# Side-chain replacements in a nanobody against holo-[acyl-carrier-protein] synthase

The starting design is a 112-residue nanobody (VHH) modelled against holo-[acyl-carrier-protein] synthase from a Marinimicrobia bacterium. It sits mainly on two loops of the enzyme.

Target sequence: MTSKIFIGTDIVQIERIRTLLSSENDKFVSKVFTENEASYCKSKANPSIHFAGRFAAKEAIKKCILSSSVIDSLDFKDIEVLPKSNGAPTVTKINKIPYSDLQVSISHEKDYAIAMAMILL

Starting design: EVQLVESGGGLVQAGGSLRLSCVASGIINDDSWLAWYRQPPGNERDWVATIFRDLSVYADSVKGRFTVSRDNAKNTLYLQMNSLEPEDTATYYCWDEKRKIWGQGTLVTVSS

Predicted structure:
């Protein structure tokens, strides 16, 4: 019986996210983000950056879990990433996946958001 | 082939408790990835709880009221359901993630 570490990364072009957010039907937001995430991101001066960061984080987490081979599907809305009191991103909810530890980090540059995730099972 | 058989469902008044069992015809051990799902009448099957080794995770709607556990010696998965609400009315299914198999389901009806 050994615990194993799995990692995942993702990089997202912020302009791609901005284009998806300007869609009239809001399907992207309702399919990918929890209500708490959407409310948080919309409250920021530049929502596109924060949505892109969360999108990259969720993709990194999904890759992390898929690498473990313990589950073959996880919806974006099964994952919630919100800031701690110090502003750092944290996974506040993840459905279906019991874990010992789950960490996420987000960074962005002018054109891109990147995220890394690590899960200990 | 391995089969899963749920039992323990029934009619209970709101505020009551039930314990569901899921017996596997094959081996359940610490590496088993087991879950409970439920299907309310006329709705899709919803995830309830997952257990892996000593780790468990619960849907928000059942946290604090439901407890998943297993007895490897009996190849059995349990769901202890307390403080039942009418919204908990559903057919409850167990799921083995690695084997990709469902049980037949057991009906829980919670009356107000």
């Amino acid at each position: 019986m050994t615990s194993k570490i799995f990692i995942g990364t993702d990089i997202v072009q912020i302009e791609r996210i901005r284009t998806l957010l300007s869609s009239e039907n809001d399907k992207f937001v309702s399919k990918v983000f929890t209500e708490n995430e959407a409310s948080y991101c919309k409250s920021k001066a530049n929502p596109s950056i924060h949505f892109a960061g969360r999108f990259a984080a969720k993709e990194a987490i999904k890759k992390c879990i898929l690498s473990s081979s313990v589950i073959d599907s996880l919806d974006f809305k099964d994952i919630e990433v919100l800031p701690k009191s110090n502003g750092a991103p944290t996974v506040t909810k993840i459905n279906k996946i019991p874990y010992s530890d789950l960490q996420v980090s987000i960074s962005h540059e002018k054109d891109y958001a990147i995220a890394m995730a690590m899960i200990l099972l | 082939e391995v089969q899963l058989v749920e039992s323990g469902g029934g009619l209970v008044q709101a505020g009551g408790s039930l314990r569901l069992s899921c017996v596997a015809s094959g081996i359940i051990n610490d590496d088993s990835w087991l879950a409970w799902y439920r299907q309310p009448p006329g709705n899709e099957r919803d995830w309830v709880a997952t257990i892996f080794r000593d780790l468990s995770v619960y849907a928000d709607s059942v946290k604090g009221r439901f407890t998943v556990s297993r007895d490897n010696a009996k190849n059995t998965l349990y769901l202890q359901m307390n403080s039942l609400e009418p919204e908990d009315t559903a057919t409850y299914y167990c799921w083995d993630e690695k084997r990709k198999i469902w049980g037949q389901g057991t009906l829980v009806t919670v009356s107000s």

Residues are numbered sequentially along each chain, not by an antibody scheme. The structures and binding effects that follow, however plausible, are predictions and not measurements.

The target loop from Asn95 to Tyr99 meets the nanobody's CDR2. Binder Thr50 hydrogen-bonds to the backbone of Lys96 and rests on Pro98, while Val57 covers Lys96 to Pro98 and Leu55 covers Pro98 to Ser100. Binder Arg53 lies against target Met1. From the framework, Trp47 touches target Asn95 and Lys96, and Asp60 forms a salt bridge with target Lys93.

The other target loop runs from Ser69 to Asp72. Trp33 in CDR1 spans the two loops, contacting Val70, Ile97 and Pro98, and Lys100 in CDR3 pairs with Asp72. Each step is compared with the working design, the best one up to that point.

## Step 1: D31F

For this binder, D31F is predicted to be about binding-neutral. Asp31 in CDR1 only grazes target Met1, whereas phenylalanine settles against it. An aromatic ring suits methionine, but a contact with a probably mobile chain end may be worth little. The starting design stays.

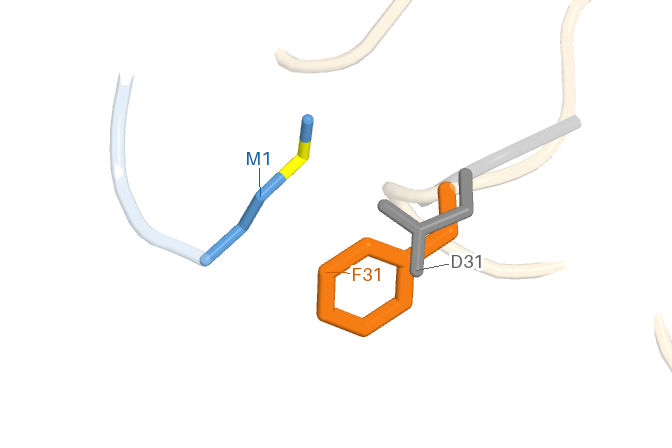
D31F beside target Met1, with the old side chain gray, the new one orange and target residues blue. These views use one predicted model apiece and draw its polar contacts as dashes; some don't hold up in repeat predictions, and the text doesn't count them.

## Step 2: R53S/S56T

In the R53S/S56T variant, predicted recognition of the target is essentially intact. The nanobody takes a different pose, however. In CDR2, Ser53 contacts target Lys31 where arginine lay against Met1, and Thr56 lacks even the faint touch that serine made with Pro98. The new arrangement offers no clear advantage and is not kept.

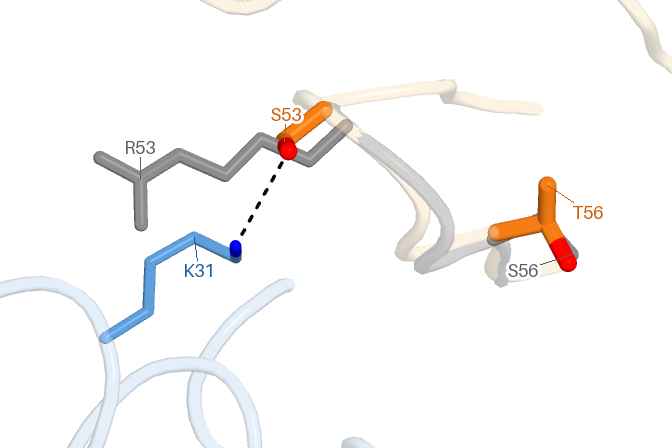
R53S/S56T with target Lys31, the old binder laid onto the new pose.

## Step 3: S56P

Due to S56P, the predicted interaction is severely undermined. Ser56 makes only marginal contact with target Pro98, yet the proline variant cannot be placed with confidence. Proline restricts the backbone and removes an amide hydrogen, so it may distort CDR2 between the contact residues Leu55 and Val57. Serine stays.

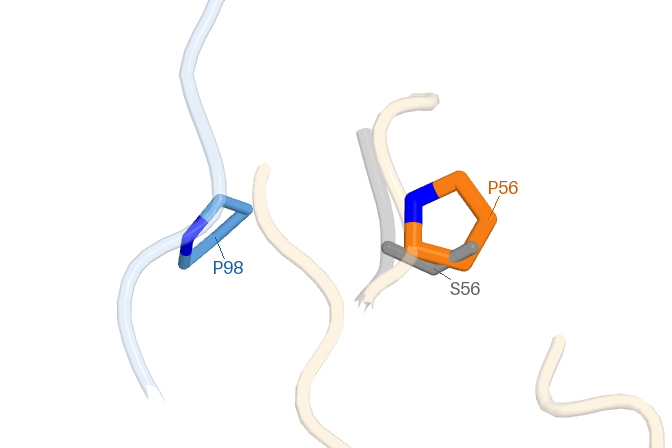
S56P beside target Pro98.

## Step 4: F52E

F52E modifies CDR2, and the binder's predicted affinity falls sharply. No reliable pose emerges, which the slight contact of Phe52 with target Pro98 does not explain. The ring may support the binder's own loop, or a carboxylate may be costly so near a nonpolar surface. Phenylalanine is retained.

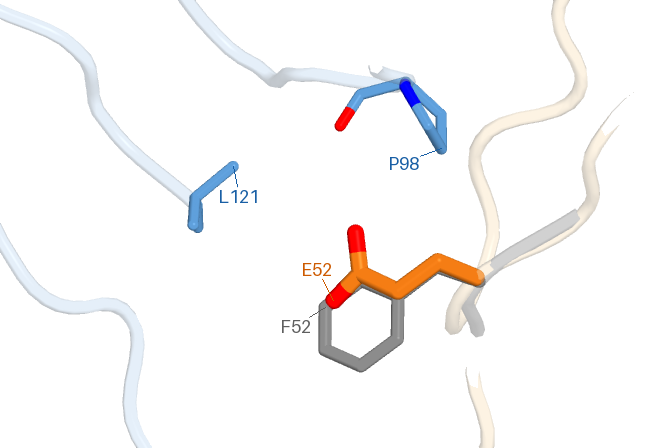
F52E with target Pro98 and Leu121, the variant laid onto the earlier pose.

## Step 5: V57N

The model suggests that V57N enhances recognition of the target. Valine offers only nonpolar contact with target Lys96, Ile97 and Pro98. Asparagine still rests on Ile97 and Pro98, and it also hydrogen-bonds to the backbone of Ile94 and Ile97. Loops often leave backbone groups available, and a short amide side chain that satisfies them is the likely source of the gain. V57N enters the working design.

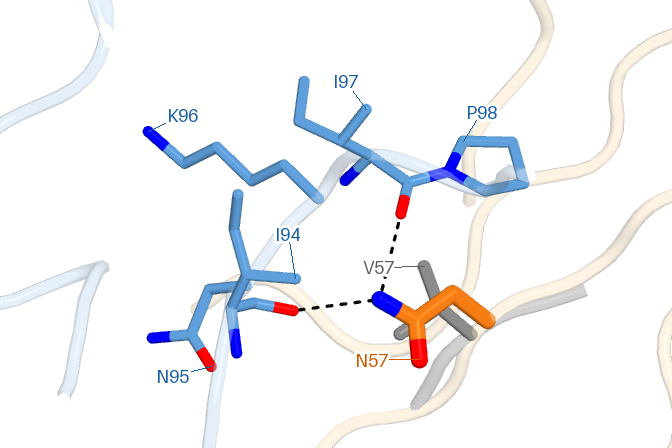
V57N against the target stretch from Ile94 to Pro98.

## Step 6: T50R

For this binder, T50R is expected to hinder binding greatly. Threonine both hydrogen-bonds to the backbone of target Lys96 and fits against Pro98, while the arginine variant has no dependable pose. A long, charged side chain probably cannot reproduce that close fit. Thr50 remains.

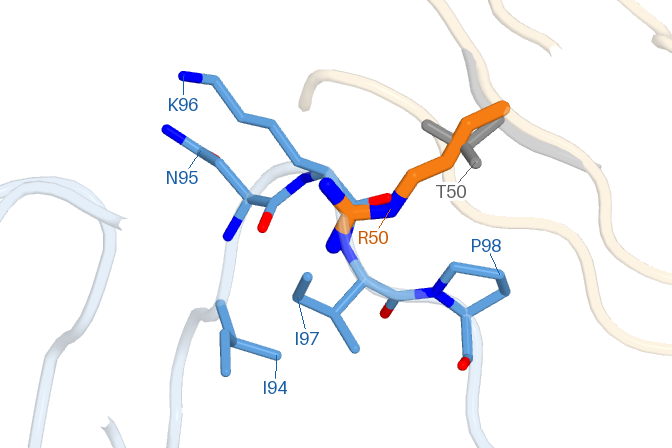
T50R with target Ile94 to Pro98, the variant laid onto the earlier pose.

## Step 7: L55F/E97A

In the L55F/E97A variant, modelled recognition is poorer. In the working design Leu55 reaches target Leu121 as well as Pro98, Tyr99 and Ser100. Phenylalanine loses Leu121, although binder Phe52 picks it up.

In CDR3, Glu97 lies against target Ile71 and hydrogen-bonds to the backbone of Asp72, at the price of bringing like charges together. Alanine removes that repulsion but also the useful contacts, and only brushes Val70. Either replacement could be responsible, and neither is kept.

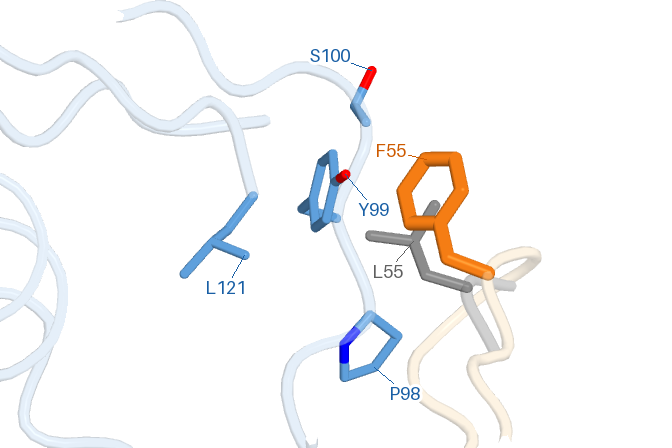
L55F with target Pro98, Tyr99, Ser100 and Leu121.

## Step 8: D31N/R53I

Due to D31N/R53I, the computed interaction is much weakened. Asp31 grazes target Met1 and Arg53 rests on it, but the variant yields no trustworthy pose. These peripheral contacts do not account for so large an effect, especially as both positions were changed earlier without a predicted penalty. The pair is discarded.

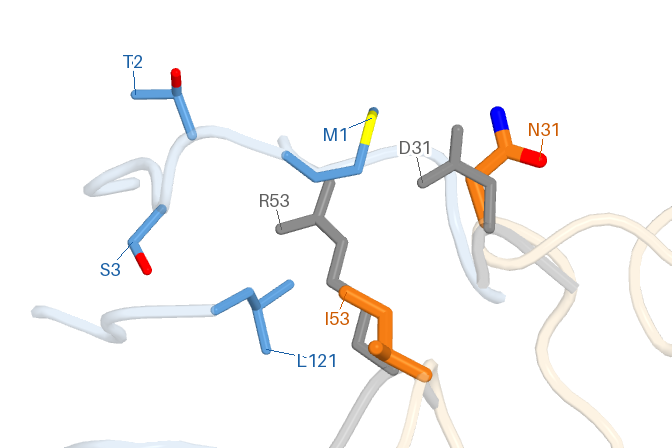
D31N/R53I with target Met1, Thr2, Ser3 and Leu121, the variant laid onto the earlier pose.

## Step 9: D31Y/T50H

With D31Y/T50H, the binder's predicted affinity drops steeply. No confident placement is found. Position 31, which hardly meets target Met1, accepted an aromatic ring in step 1, so suspicion falls on His50. Its ring may not fit where threonine meets Pro98 and the Lys96 backbone, though this variant does not isolate it. The working design is unchanged.

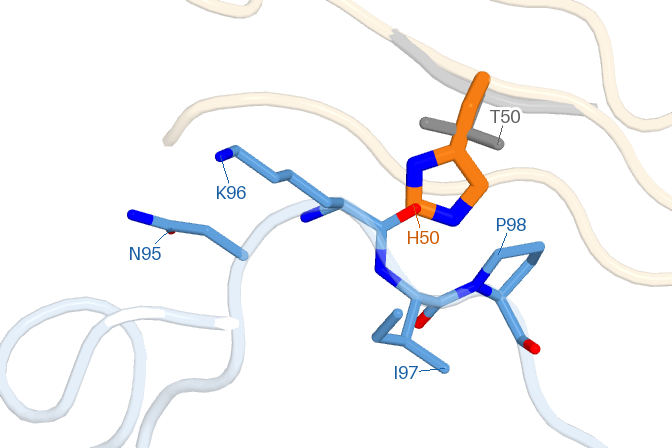
T50H with target Asn95 to Pro98, the variant laid onto the earlier pose.

## Step 10: D31S/T50N

The model suggests that D31S/T50N strongly hinders recognition. Again the pose is uncertain. Asp31 has little contact to lose, whereas Thr50 engages target Lys96 and Pro98. Asparagine is fairly small and can hydrogen-bond, so threonine's branched shape and hydroxyl position may be what matter, although Ser31 could share the blame. Neither replacement is adopted.

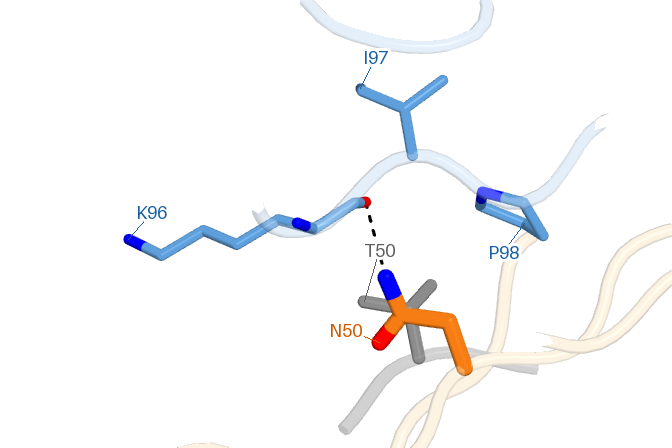
T50N with target Lys96, Ile97 and Pro98.

## Step 11: W33I/E97Y

For this binder, W33I/E97Y is predicted to help binding. Isoleucine keeps the contact with target Val70 but gives up tryptophan's reach to Ile97 and Pro98. Tyr97 stays against target Ile71, losing glutamate's hydrogen bond to the Asp72 backbone along with the repulsion from its side chain.

Unlike alanine in step 7, tyrosine removes the charge while still covering Ile71. That may explain the gain, but the smaller residue at 33 could also contribute. Both replacements are carried forward.

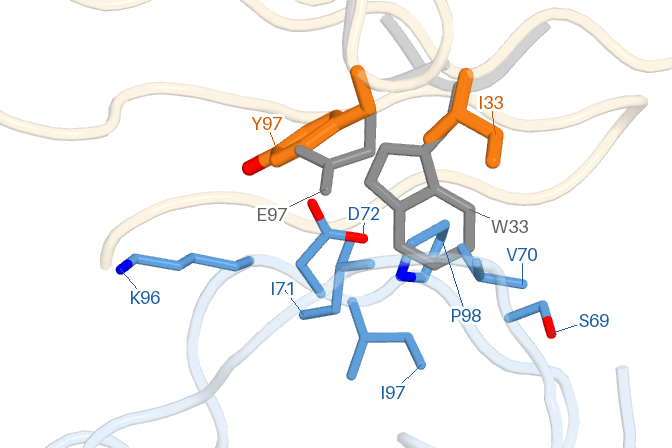
W33I/E97Y with target Ser69 to Asp72 and Lys96 to Pro98.

## Step 12: I33M/L55S

In the I33M/L55S variant, predicted recognition is weaker. Methionine contacts target Val70 just as isoleucine does. Ser55 keeps Pro98 and Tyr99 and hydrogen-bonds to the Tyr99 backbone, but no longer reaches Ser100 or Leu121. Binder Phe52 and Arg53 engage Leu121 instead, while Asn57 loses its packing against target Ile97. The new polar contacts may not repay the lost nonpolar cover, though an effect of Met33 cannot be excluded. The pair is set aside.

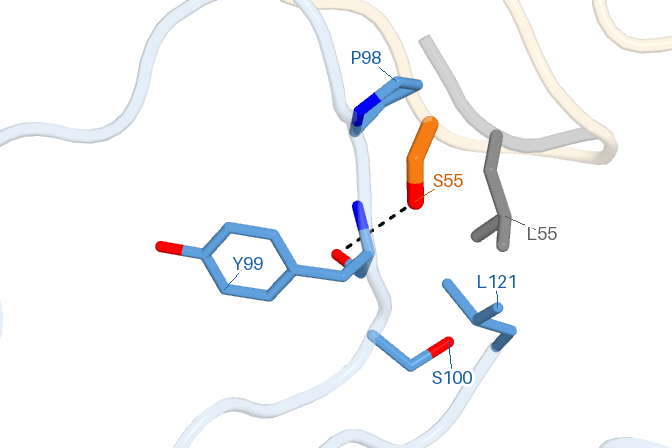
L55S with target Pro98, Tyr99, Ser100 and Leu121.

## Step 13: I33V/K98R

Due to I33V/K98R, the modelled interaction is reinforced. Valine preserves the contact with target Val70 using a smaller side chain. Lys98 in CDR3 has no persistent partner, but arginine hydrogen-bonds to the backbone of target Ser69. Its guanidinium group is well suited to backbone carbonyls, making this a plausible but unisolated cause. Both replacements join the working design.

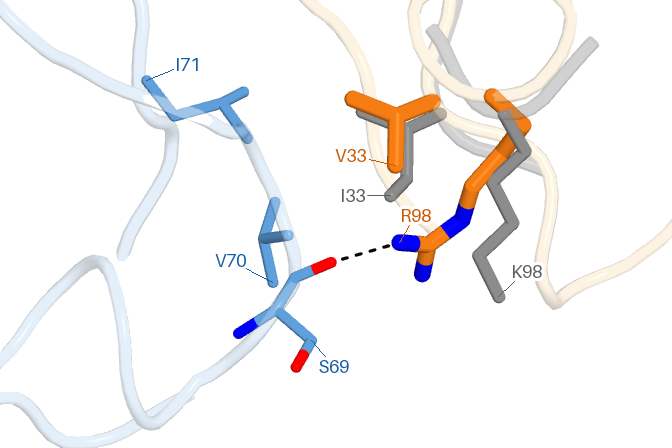
I33V/K98R with target Ser69, Val70 and Ile71.

## Step 14: L55Y/S56T

When the binder carries L55Y/S56T, its expected affinity falls a long way. Tyrosine touches the same target residues as leucine, Pro98 to Ser100 and Leu121, and Thr56 skims Pro98 as serine does. The contacts therefore do not explain the result. The pose shifts, however, perhaps to accommodate the larger ring or the branched threonine. Leu55 and Ser56 stay.

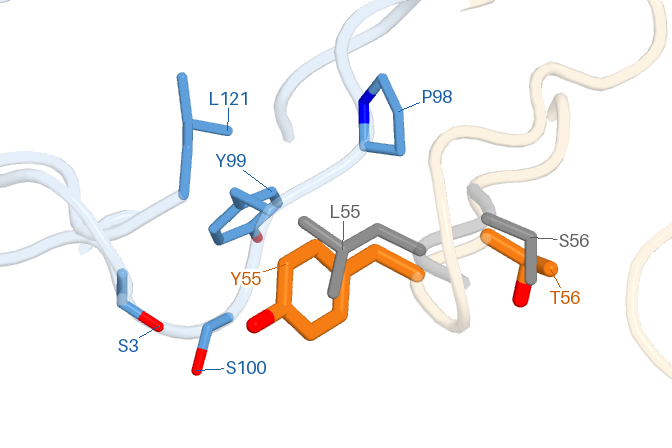
L55Y/S56T with target Ser3, Pro98 to Ser100 and Leu121.

## Step 15: V33F/N57V

The model suggests that V33F/N57V hinders recognition. Phe33 extends from target Val70 to Ile97 and Pro98, much as tryptophan did. Val57 regains Lys96 but forfeits the hydrogen bonds to the Ile94 and Ile97 backbone.

Elsewhere, binder Thr50 gains packing on Lys96 and Arg53 bonds to the Leu121 backbone, but Phe52 leaves Val70, Leu55 leaves Leu121 and Arg98 releases Ser69. Undoing step 5 probably costs something, and the bulkier Phe33 may add to the disturbance. The variant is not kept.

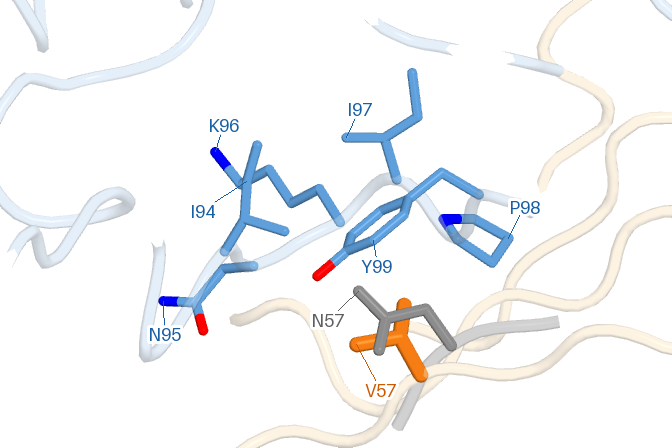
N57V against target Ile94 to Tyr99.

## Step 16: L55N/R98A

For this binder, L55N/R98A is predicted to hinder binding severely. The variant has no convincing pose. Asparagine puts a polar group where leucine covers target Pro98 to Ser100 and Leu121, and alanine cannot make arginine's hydrogen bond to Ser69. Contacts with both loops are altered at once, so their shares cannot be separated. The working design stands.

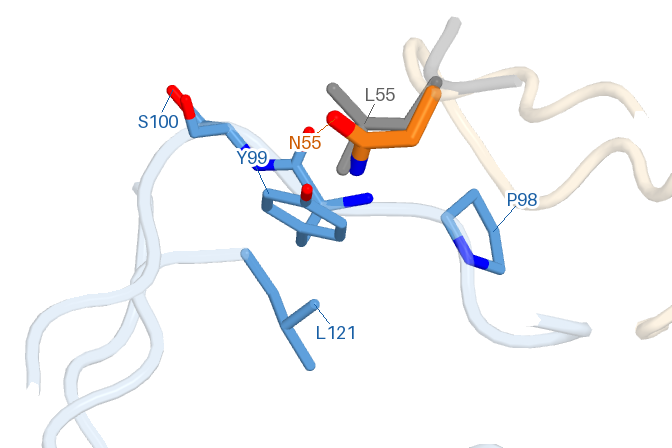
L55N with target Pro98 to Ser100 and Leu121, the variant laid onto the earlier pose.

## The resulting design: W33V/V57N/E97Y/K98R

The best design is the one reached in step 13. It is predicted to bind far better than the starting design, and its interface is modelled with confidence.

Final sequence: EVQLVESGGGLVQAGGSLRLSCVASGIINDDSVLAWYRQPPGNERDWVATIFRDLSNYADSVKGRFTVSRDNAKNTLYLQMNSLEPEDTATYYCWDYRRKIWGQGTLVTVSS

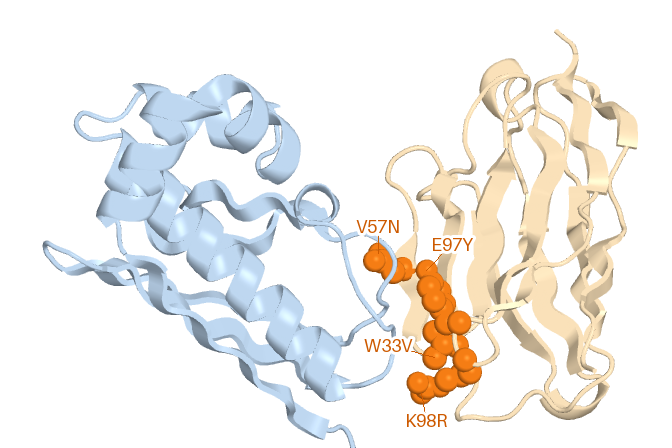
The final complex, with the target pale blue, the binder pale orange and side chains that differ from the start as orange spheres.

## What this target wants from a binder

Along the target stretch from Ile94 to Ser100, the predictions favor short polar side chains that reach the backbone: Thr50 for Lys96, and Asn57 for Ile94 and Ile97. These positions have the most direct evidence, since each was changed alone. Around them, binder Trp47 rests on Asn95 and Lys96, and Leu55 covers Pro98 to Ser100 and Leu121. Every variant with an aromatic or polar residue at 55 fares worse, though always alongside another replacement.

At the loop from Ser69 to Asp72, the predictions favor a compact nonpolar residue at binder position 33, joined by Phe52, against Val70. They also favor an uncharged ring at 97 against Ile71 and arginine at 98 for the Ser69 backbone, while Lys100 keeps its salt bridge to Asp72. The preferences at 33, 97 and 98 rest on paired replacements.

The predictions argue against replacing Thr50, against proline at 56 or glutamate at 52, and more tentatively against an acidic side chain beside target Asp72. Added contact with target Met1 brings no evident benefit.